Researcher: The target is a bacterial non-canonical purine NTP pyrophosphatase. The site is a patch of helices, strands and loops in its C-terminal half, and the binder is an antibody Fv.

Target sequence: MTNIVYATTNQGKFSEVQKLFAGHNMTIHSVAEYNVNIDVDETGTTLEENAILKAEAYRDAIRGDVIVLGDDTGVEIDALGGEPGIKVRRWKGYKMTDKEIITYAMKRLKDVPENKRTAQFRTVIAVAKRGVATRTFSGILPGRIVAEPHKYREEGLPFQPLFFATEYNQMLYQIHTLPMSEKLAQNIITHRERAVISAIPYLMSVI

Starting design: VH: QVQLVQSGAEVKKPGASVKVSCKAFGYTFTEYIMHWVRQAPGQGLEWVGWINANNGNTNYAQKFQGRVTMTRDTSISTAYMELSRLRSDDTAVYYCARNRPYSFDLLIWGQGTMVTVSS VL: DIQMTQSPSSVSASVGDRVTIACRASESVDNMFNWYQQRPGKAPQLLIYAADDLESGVPSRFSGSGSGTDFTLTINSLQPEDFATYYCQQYRGLRLTFGGGTKLEIK

Computed backbone of the complex, before any changes:
Amino acid sequence: MTNIVYATTNQGKFSEVQKLFAGHNMTIHSVAEYNVNIDVDETGTTLEENAILKAEAYRDAIRGDVIVLGDDTGVEIDALGGEPGIKVRRWKGYKMTDKEIITYAMKRLKDVPENKRTAQFRTVIAVAKRGVATRTFSGILPGRIVAEPHKYREEGLPFQPLFFATEYNQMLYQIHTLPMSEKLAQNIITHRERAVISAIPYLMSVI
Amino acid sequence: QVQLVQSGAEVKKPGASVKVSCKAFGYTFTEYIMHWVRQAPGQGLEWVGWINANNGNTNYAQKFQGRVTMTRDTSISTAYMELSRLRSDDTAVYYCARNRPYSFDLLIWGQGTMVTVSS
Amino acid sequence: DIQMTQSPSSVSASVGDRVTIACRASESVDNMFNWYQQRPGKAPQLLIYAADDLESGVPSRFSGSGSGTDFTLTINSLQPEDFATYYCQQYRGLRLTFGGGTKLEIK
Repeated sequence: MTNIVYATTNQGKFSEVQKLFAGHNMTIHSVAEYNVNIDVDETGTTLEENAILKAEAYRDAIRGDVIVLGDDTGVEIDALGGEPGIKVRRWKGYKMTDKEIITYAMKRLKDVPENKRTAQFRTVIAVAKRGVATRTFSGILPGRIVAEPHKYREEGLPFQPLFFATEYNQMLYQIHTLPMSEKLAQNIITHRERAVISAIPYLMSVI
Repeated sequence: QVQLVQSGAEVKKPGASVKVSCKAFGYTFTEYIMHWVRQAPGQGLEWVGWINANNGNTNYAQKFQGRVTMTRDTSISTAYMELSRLRSDDTAVYYCARNRPYSFDLLIWGQGTMVTVSS
Repeated sequence: DIQMTQSPSSVSASVGDRVTIACRASESVDNMFNWYQQRPGKAPQLLIYAADDLESGVPSRFSGSGSGTDFTLTINSLQPEDFATYYCQQYRGLRLTFGGGTKLEIK
């Protein structure tokens, strides 16, 4: 049986996918199980390119026949031509703090009416297997960037107080703090979950 | 001039149902959550539940699960709360309330609807 | 559901006094926490949101503090119009709960 390995060191991402896989009678394995020590240089210019680079690097580093998931996530603001895209942390060309990112978002959008501040979170999952062309699967969470950020803060997640998920009439900070039972009861599906769900039929066909 | 206008007072017998309406004015109805909160005479505030005006999703306080149904009609910007199998301890003022933009701070309140349940 | 415990249940104070009302959540609600004022015969009014932000039009003698599980509403220089019942409320996890209320009586 071919193991599916998620190429991430982010425990939150891993846990999210693990729970989703369990609901489909599938198992996801951590890169920690494979004693692999590599540093993937994400030199891509798109979410797809970065996801592929990560998935293929780990596929090549892991001995044996495995399927590797790589991912990349970005925020795409329509009025800013899709900025920041892949460059959230480095939106101004240098590593920014959460406060700097929030302030810059508000500055860049100051003349954009709130109803025109449409945006989306997008995750791309790349599925890499030896001898098969790497495939990508995308998931989006559409919404808007609000004019007045909420005061809630979680380190590393600067868009949580900014992003209103229009389908749910809820802010991302509200969604992120939900217990799984409530998330399921409200049928709230994140951009990462949407990307993984779209990949599951393909994954079942290649394992 | 954001405003919520509720239907008038109701007197009901135990075992009946009541349906309270809440019509919204002055804002885009589908962009918000409508909450329902009740207050028995001389008592505190009790959250009943909410409805997402955009997609119709609901969330009910456990106490009311199975007895409450919340609906909305987006063509007339109106939310509804129906409570069935009424008991005397359901006697209360029922408020609709709209959240503050981008949070569940209950900013805009209706005038309240008195529902009296007595035999 | 998260339980909200308010104390005291009532307080009597004189005009000009400083009054403090406490609210404790049974588990962390971060800053997803509000205070309301309800005058007799009226609907509640939002007073403080995000734990410590004053709603527009609320006098500066009101202030909120706290985060997580322990929250405080403070009224400096109490005025006759502050006679009301005060409620705390949390909304973490999309399910709301209110505290039992604190009735403020002016001596």

How do the two meet?

Modeller: The structures are computed, and every effect I describe rests on a prediction of the interface, not a measurement. Numbering is sequential along each chain and follows no antibody scheme.

Heavy-chain CDR-H1 and CDR-H2 hydrogen-bond to the target from Thr166 to Asn169 and at Gln186, while heavy-chain Tyr102 lies against target Glu114, Val146, Phe164 and Met171. The light chain covers the target's His150 to Tyr152 loop and the surface from Gln170 to Leu178.

Researcher: Do light-chain Asp53Ser and Leu94Phe together tend to improve or spoil binding?

Modeller: They are predicted to spoil it badly. In the starting design, light-chain Asp53 in CDR-L2 forms a salt bridge with target Lys151, and light-chain Leu94 in CDR-L3 nestles against target Gln170, Gln174 and Leu178. The candidate cannot be placed reliably, so its contacts are unknown. Serine removes a charge and phenylalanine may be too bulky, but their effects cannot be separated. The starting design remains the incumbent, the best so far, on which each candidate is built.

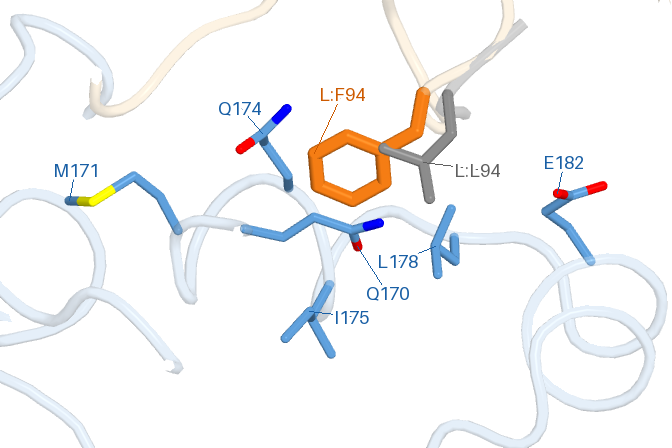
Light-chain Leu94Phe is laid onto the earlier design's pose, with the old side chain gray, the new one orange, and target Gln170, Met171, Gln174, Ile175, Leu178 and Glu182 blue. Here and below, any dashes link polar atoms that lie close in one sampled model; the text goes by what most predictions agree on, which may be fewer bonds.

Researcher: How does heavy-chain Ser103Leu alter the interaction?

Modeller: The predicted interaction is greatly diminished, so the incumbent stays. This CDR-H3 serine only grazes target Tyr173 and Gln174, and with leucine no dependable binding arrangement emerges. My inference is that the position has little room, even though its contacts are light.

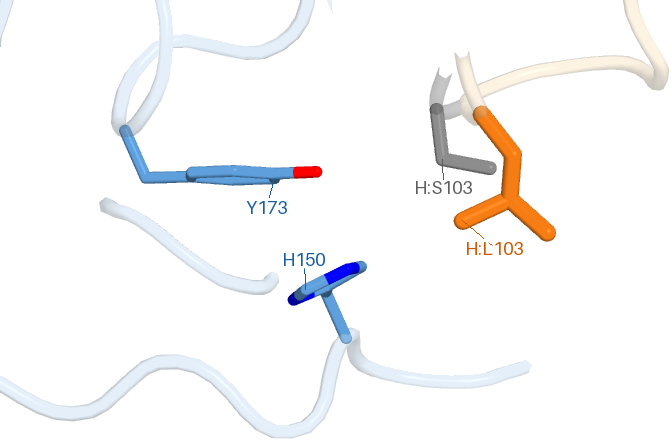
Heavy-chain Ser103Leu is shown with target His150 and Tyr173.

Researcher: Would heavy-chain Tyr32Asp bind less well than the incumbent?

Modeller: Yes, far less well in the prediction, and it is dropped. This CDR-H1 tyrosine makes only marginal contact with target Asn169, and the candidate's placement is uncertain, so the contacts do not explain the loss. The ring may support the binder's own loop in a way that a short, charged side chain cannot.

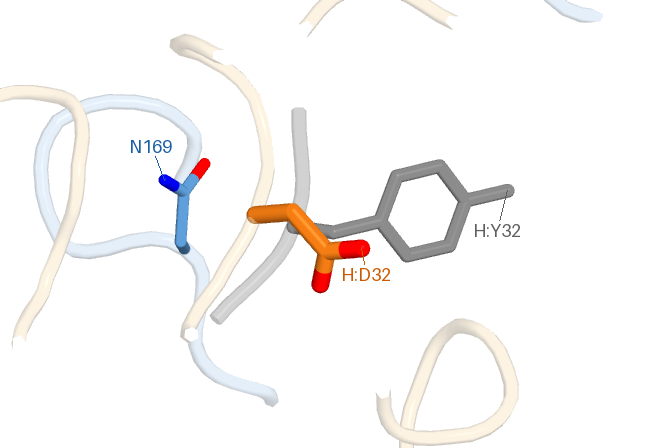
Heavy-chain Tyr32Asp is shown beside target Asn169.

Researcher: Suppose heavy-chain Ser103Tyr and light-chain Ala50Tyr are introduced. What happens to binding?

Modeller: It is expected to weaken sharply, and neither is kept. Heavy-chain Ser103 brushes target Tyr173 and Gln174, while light-chain Ala50 in CDR-L2 brushes target His150 and Lys151. With both enlarged, there is no trustworthy model of the complex. Crowding would fit both leucine and tyrosine at heavy-chain position 103, but the light-chain replacement's share is unknown.

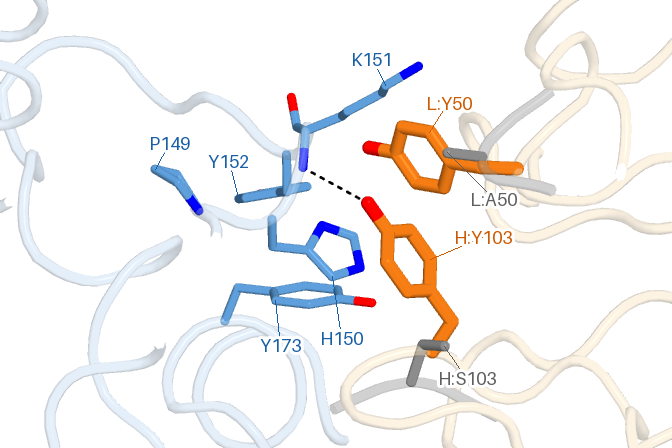
Light-chain Ala50Tyr and heavy-chain Ser103Tyr appear with target Pro149, His150, Lys151, Tyr152 and Tyr173.

Researcher: Do light-chain Arg92His and Leu94Ile tend to help or harm binding?

Modeller: They are predicted to harm it severely, so the incumbent holds. In CDR-L3, light-chain Arg92 just reaches target Thr177, and light-chain Leu94 rests on target Gln170, Gln174 and Leu178. The candidate finds no reliable position on the target. Isoleucine branches nearer the backbone than leucine, so shape may matter here, though both replacements of this leucine come with a second change.

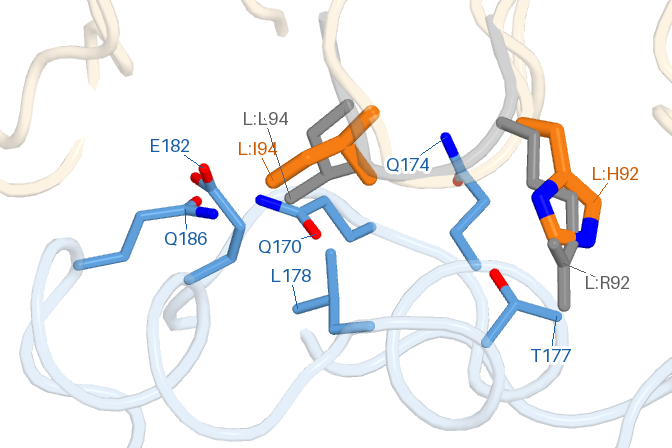
Light-chain Leu94Ile and Arg92His appear with target Gln170, Gln174, Thr177, Leu178, Glu182 and Gln186.

Researcher: How do heavy-chain Asn54Ser and light-chain Asp53Gly alter the interaction?

Modeller: The modelled interaction is diminished, and both are set aside. Heavy-chain Asn54 in CDR-H2 hydrogen-bonds to the backbone of target Thr166, whereas the shorter serine merely skims target Glu167 and Asn169. Glycine at light-chain position 53 gives up the packing and salt bridge with target Lys151. Either loss could account for the result.

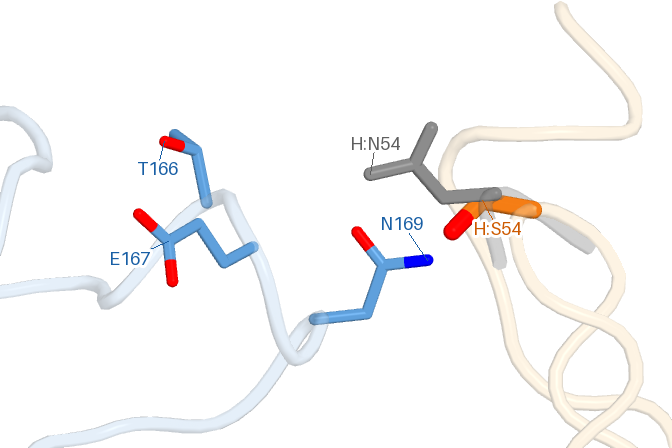
Heavy-chain Asn54Ser is shown with target Thr166, Glu167 and Asn169.

Researcher: Would light-chain Asn31Val bind less well than the incumbent?

Modeller: No, it is predicted to bind better, and it becomes the incumbent. The CDR-L1 asparagine hardly engages target His150, Lys151 and Tyr152, while valine settles against Lys151 and Tyr152. Its compact nonpolar side chain probably suits the lysine's hydrocarbon stem and the tyrosine's ring. Light-chain Ala50 also gains a backbone hydrogen bond to target Lys151, although light-chain Asp53 stops packing against that lysine.

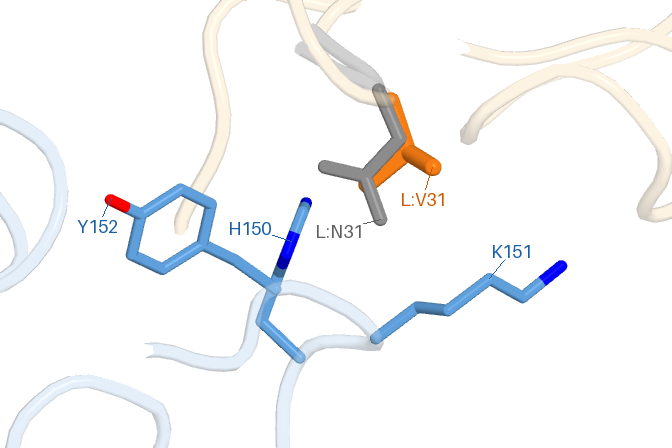
Light-chain Asn31Val is shown with target His150, Lys151 and Tyr152.

Researcher: Suppose light-chain Met32Trp is introduced. What happens to binding?

Modeller: It is expected to weaken greatly, so methionine stays. Both side chains lie against target Tyr152, Tyr173 and Thr177 from CDR-L1. With tryptophan, however, light-chain Val31 loses its packing against target Tyr152, and heavy-chain Tyr102 loses a hydrogen bond that it makes to target Arg144 in the incumbent. The large ring seems to keep its own contacts at the expense of others.

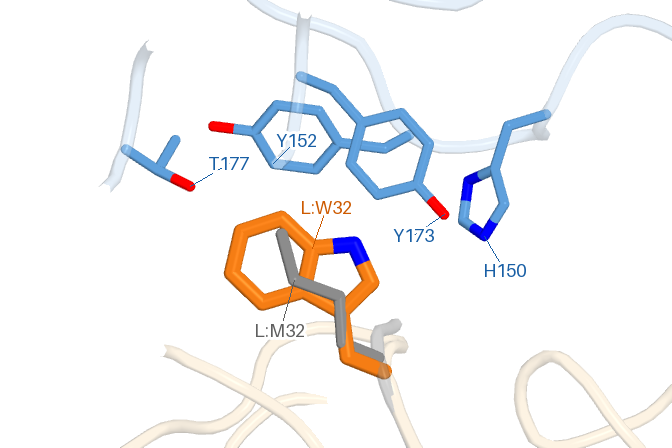
Light-chain Met32Trp appears among target His150, Tyr152, Tyr173 and Thr177.

Researcher: Does heavy-chain Tyr32Trp tend to improve or spoil binding?

Modeller: In the prediction it seems to do neither, and the incumbent stands. Tyrosine's faint contact with target Asn169 becomes a backbone hydrogen bond, with no evident benefit. Given the aspartate result, this CDR-H1 position may simply need a large aromatic side chain.

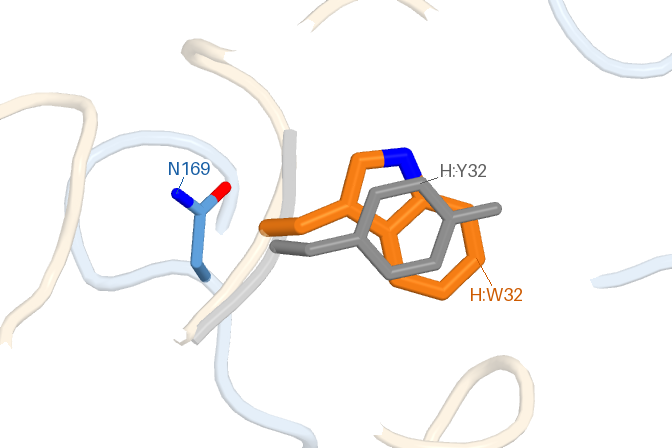
Heavy-chain Tyr32Trp is shown beside target Asn169.

Researcher: How do heavy-chain Asn57Asp and light-chain Met32Leu alter the interaction?

Modeller: The predicted interaction is enhanced, and both pass into the incumbent. At heavy-chain position 57 in CDR-H2, a hydrogen bond to the backbone of target Gln186 fades to slight contact, while heavy-chain Asn59 gains packing against that glutamine. Light-chain Leu32 keeps methionine's packing against target Tyr173, but not Tyr152 or Thr177. These contacts do not readily explain the gain. A moderate-sized hydrophobic residue may suit a spot where tryptophan fares poorly, but neither replacement can take sole credit.

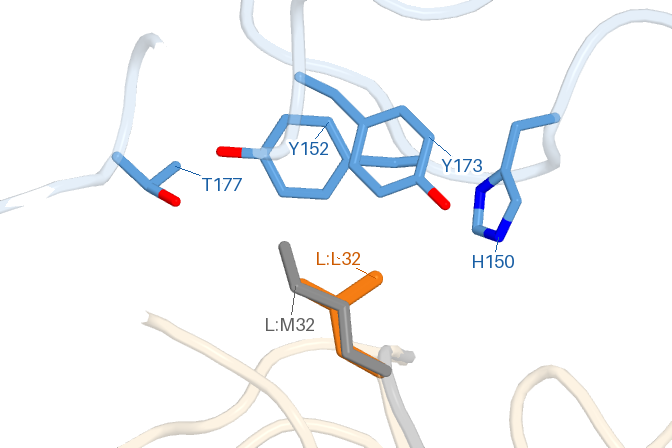
Light-chain Met32Leu appears among target His150, Tyr152, Tyr173 and Thr177.

Researcher: Would a candidate with light-chain Asp30Lys and Arg92Lys bind less well than the incumbent?

Modeller: No, it is predicted to bind better, and it takes over as incumbent. Light-chain Lys30 in CDR-L1 lies against target Tyr152, as aspartate does, and adds a hydrogen bond to the backbone of target Arg153, plausibly because lysine is longer and can donate one. Light-chain Lys92 sits against target Thr177, which arginine scarcely meets.

Elsewhere, light-chain Leu32 gains packing against target Tyr152, the backbone of light-chain Gly93 hydrogen-bonds to target Thr177, and heavy-chain Asn59 hydrogen-bonds to target Gln186. Light-chain Tyr91 loses its bond to target His150. The gain belongs to the pair.

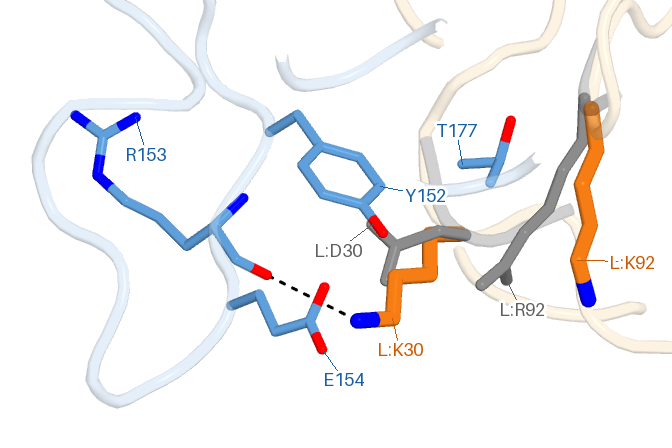
Light-chain Asp30Lys and Arg92Lys are shown with target Tyr152, Arg153, Glu154 and Thr177.

Researcher: Suppose heavy-chain Tyr32Phe and light-chain Gly93Ser are introduced. What happens to binding?

Modeller: It is expected to become much weaker, so neither is retained. In this incumbent, heavy-chain Tyr32 has a backbone hydrogen bond to target Asn169, which phenylalanine only brushes. Serine at light-chain position 93 in CDR-L3 trades glycine's backbone bond to target Thr177 for a hydrogen bond to target Glu182.

Light-chain Lys30 switches its hydrogen bond from target Arg153 to Tyr152, and light-chain Tyr91 from target Tyr173 to His150. Heavy-chain Asn59 loses its bond to target Gln186, while heavy-chain Phe104 gains packing against target Gln174. Glycine may allow a loop shape that serine disturbs, but the missing tyrosine hydroxyl could also matter.

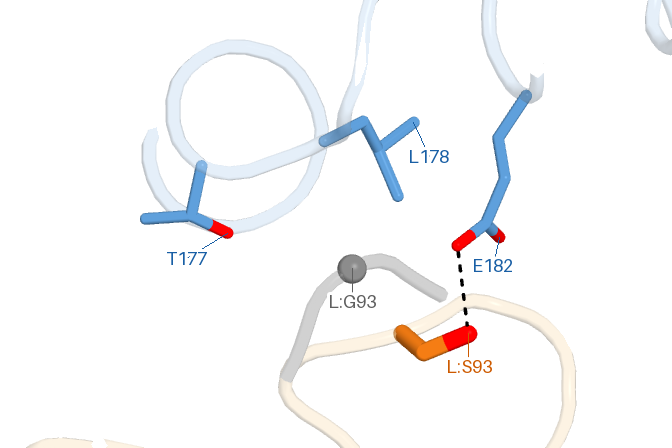
Light-chain Gly93Ser is shown with target Thr177, Leu178 and Glu182.

Researcher: Do heavy-chain Ile33Phe and light-chain Lys92Arg tend to improve or spoil binding?

Modeller: They are predicted to spoil it, and the incumbent remains. At heavy-chain position 33 in CDR-H1, phenylalanine keeps isoleucine's contact with target Asn169 and extends to Gln170. However, heavy-chain Asn52 and Asn55 lose their hydrogen bonds to the backbone of target Glu167, and heavy-chain Asn52 no longer packs against target Asn169, perhaps because the ring displaces CDR-H2. Restoring light-chain Arg92 loosens the contact with target Thr177, so either replacement may contribute. Hydrogen bonds regained from heavy-chain Asn59 to target Glu182 and from light-chain Tyr91 to target His150 apparently do not compensate.

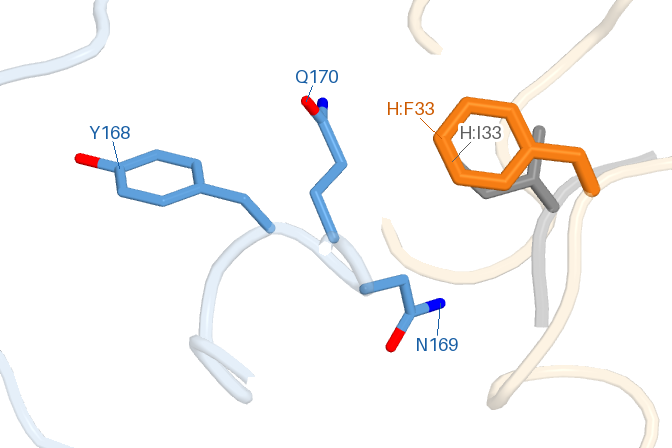
Heavy-chain Ile33Phe appears with target Tyr168, Asn169 and Gln170.

Researcher: How does heavy-chain Tyr32Trp alter the interaction in the present incumbent?

Modeller: It leaves the predicted interaction essentially unaltered, so tyrosine stays. This time tyrosine has the backbone hydrogen bond to target Asn169 and tryptophan has the faint contact. Since the bond comes and goes with little effect, it is probably not decisive.

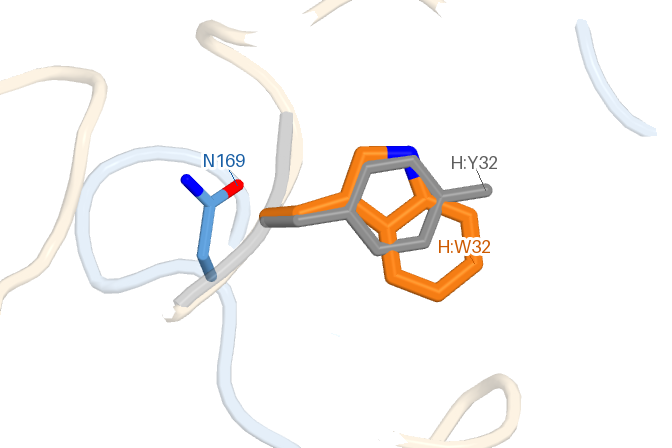
Heavy-chain Tyr32Trp is drawn next to target Asn169.

Researcher: Would a candidate with heavy-chain Thr30Arg and light-chain Asp52Glu bind less well than the incumbent?

Modeller: No, it is predicted to bind about as well, and it is not carried forward. Heavy-chain position 30 in CDR-H1 bonds to target Asn169 through its backbone, which either residue can supply. At light-chain position 52 in CDR-L2, glutamate preserves aspartate's charge and its salt bridge with target Lys151. Light-chain Ala50 loses its packing against that lysine at no apparent net cost.

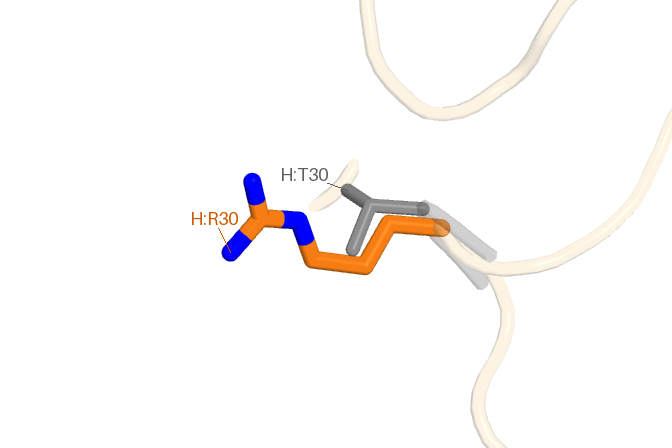
Heavy-chain Thr30Arg is shown with no target residue close enough to be drawn.

Researcher: Which design is best overall?

Modeller: The one carrying heavy-chain Asn57Asp and light-chain Asp30Lys, Asn31Val, Met32Leu and Arg92Lys. It is predicted to bind far better than the starting design, and its interface is modelled with confidence.

Final design: VH: QVQLVQSGAEVKKPGASVKVSCKAFGYTFTEYIMHWVRQAPGQGLEWVGWINANNGDTNYAQKFQGRVTMTRDTSISTAYMELSRLRSDDTAVYYCARNRPYSFDLLIWGQGTMVTVSS VL: DIQMTQSPSSVSASVGDRVTIACRASESVKVLFNWYQQRPGKAPQLLIYAADDLESGVPSRFSGSGSGTDFTLTINSLQPEDFATYYCQQYKGLRLTFGGGTKLEIK

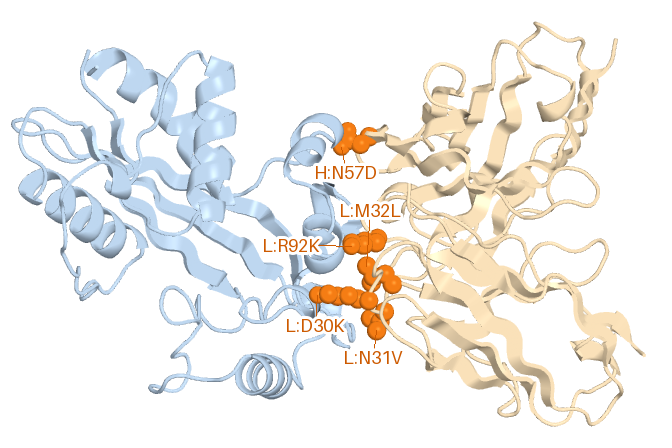
The whole final complex is shown with the target pale blue, the binder pale orange, and the side chains that differ from the start as orange spheres.

Researcher: What does this target want from a binder?

Modeller: The predictions favor a light chain fitted closely to target Lys151 and Tyr152. That means a compact nonpolar residue at light-chain position 31, where valine is the only gain isolated to one replacement, and acidic residues at light-chain positions 52 and 53 for the salt bridges. They also favor light-chain Lys30 with Lys92, reaching target Arg153 and Thr177, and light-chain Leu32 with heavy-chain Asn57Asp, each supported only as a pair.

The modelled interface also rests on residues that no candidate varies. Heavy-chain Tyr102 sets its ring against target Val146, Phe164 and Met171 and hydrogen-bonds to Glu114 and Arg144. Heavy-chain Asn52, Asn55 and Asn59 offer polar partners along target Glu167 to Asn169 and at Gln186.

The predictions accept tyrosine or tryptophan at heavy-chain position 32, but disfavor aspartate there, bulk at heavy-chain position 103 and tryptophan at light-chain position 32. Less certainly, because the evidence comes from paired replacements, they favor keeping heavy-chain Ile33 and Asn54, the small light-chain Ala50 and Gly93, and light-chain Leu94 against target Gln170, Gln174 and Leu178.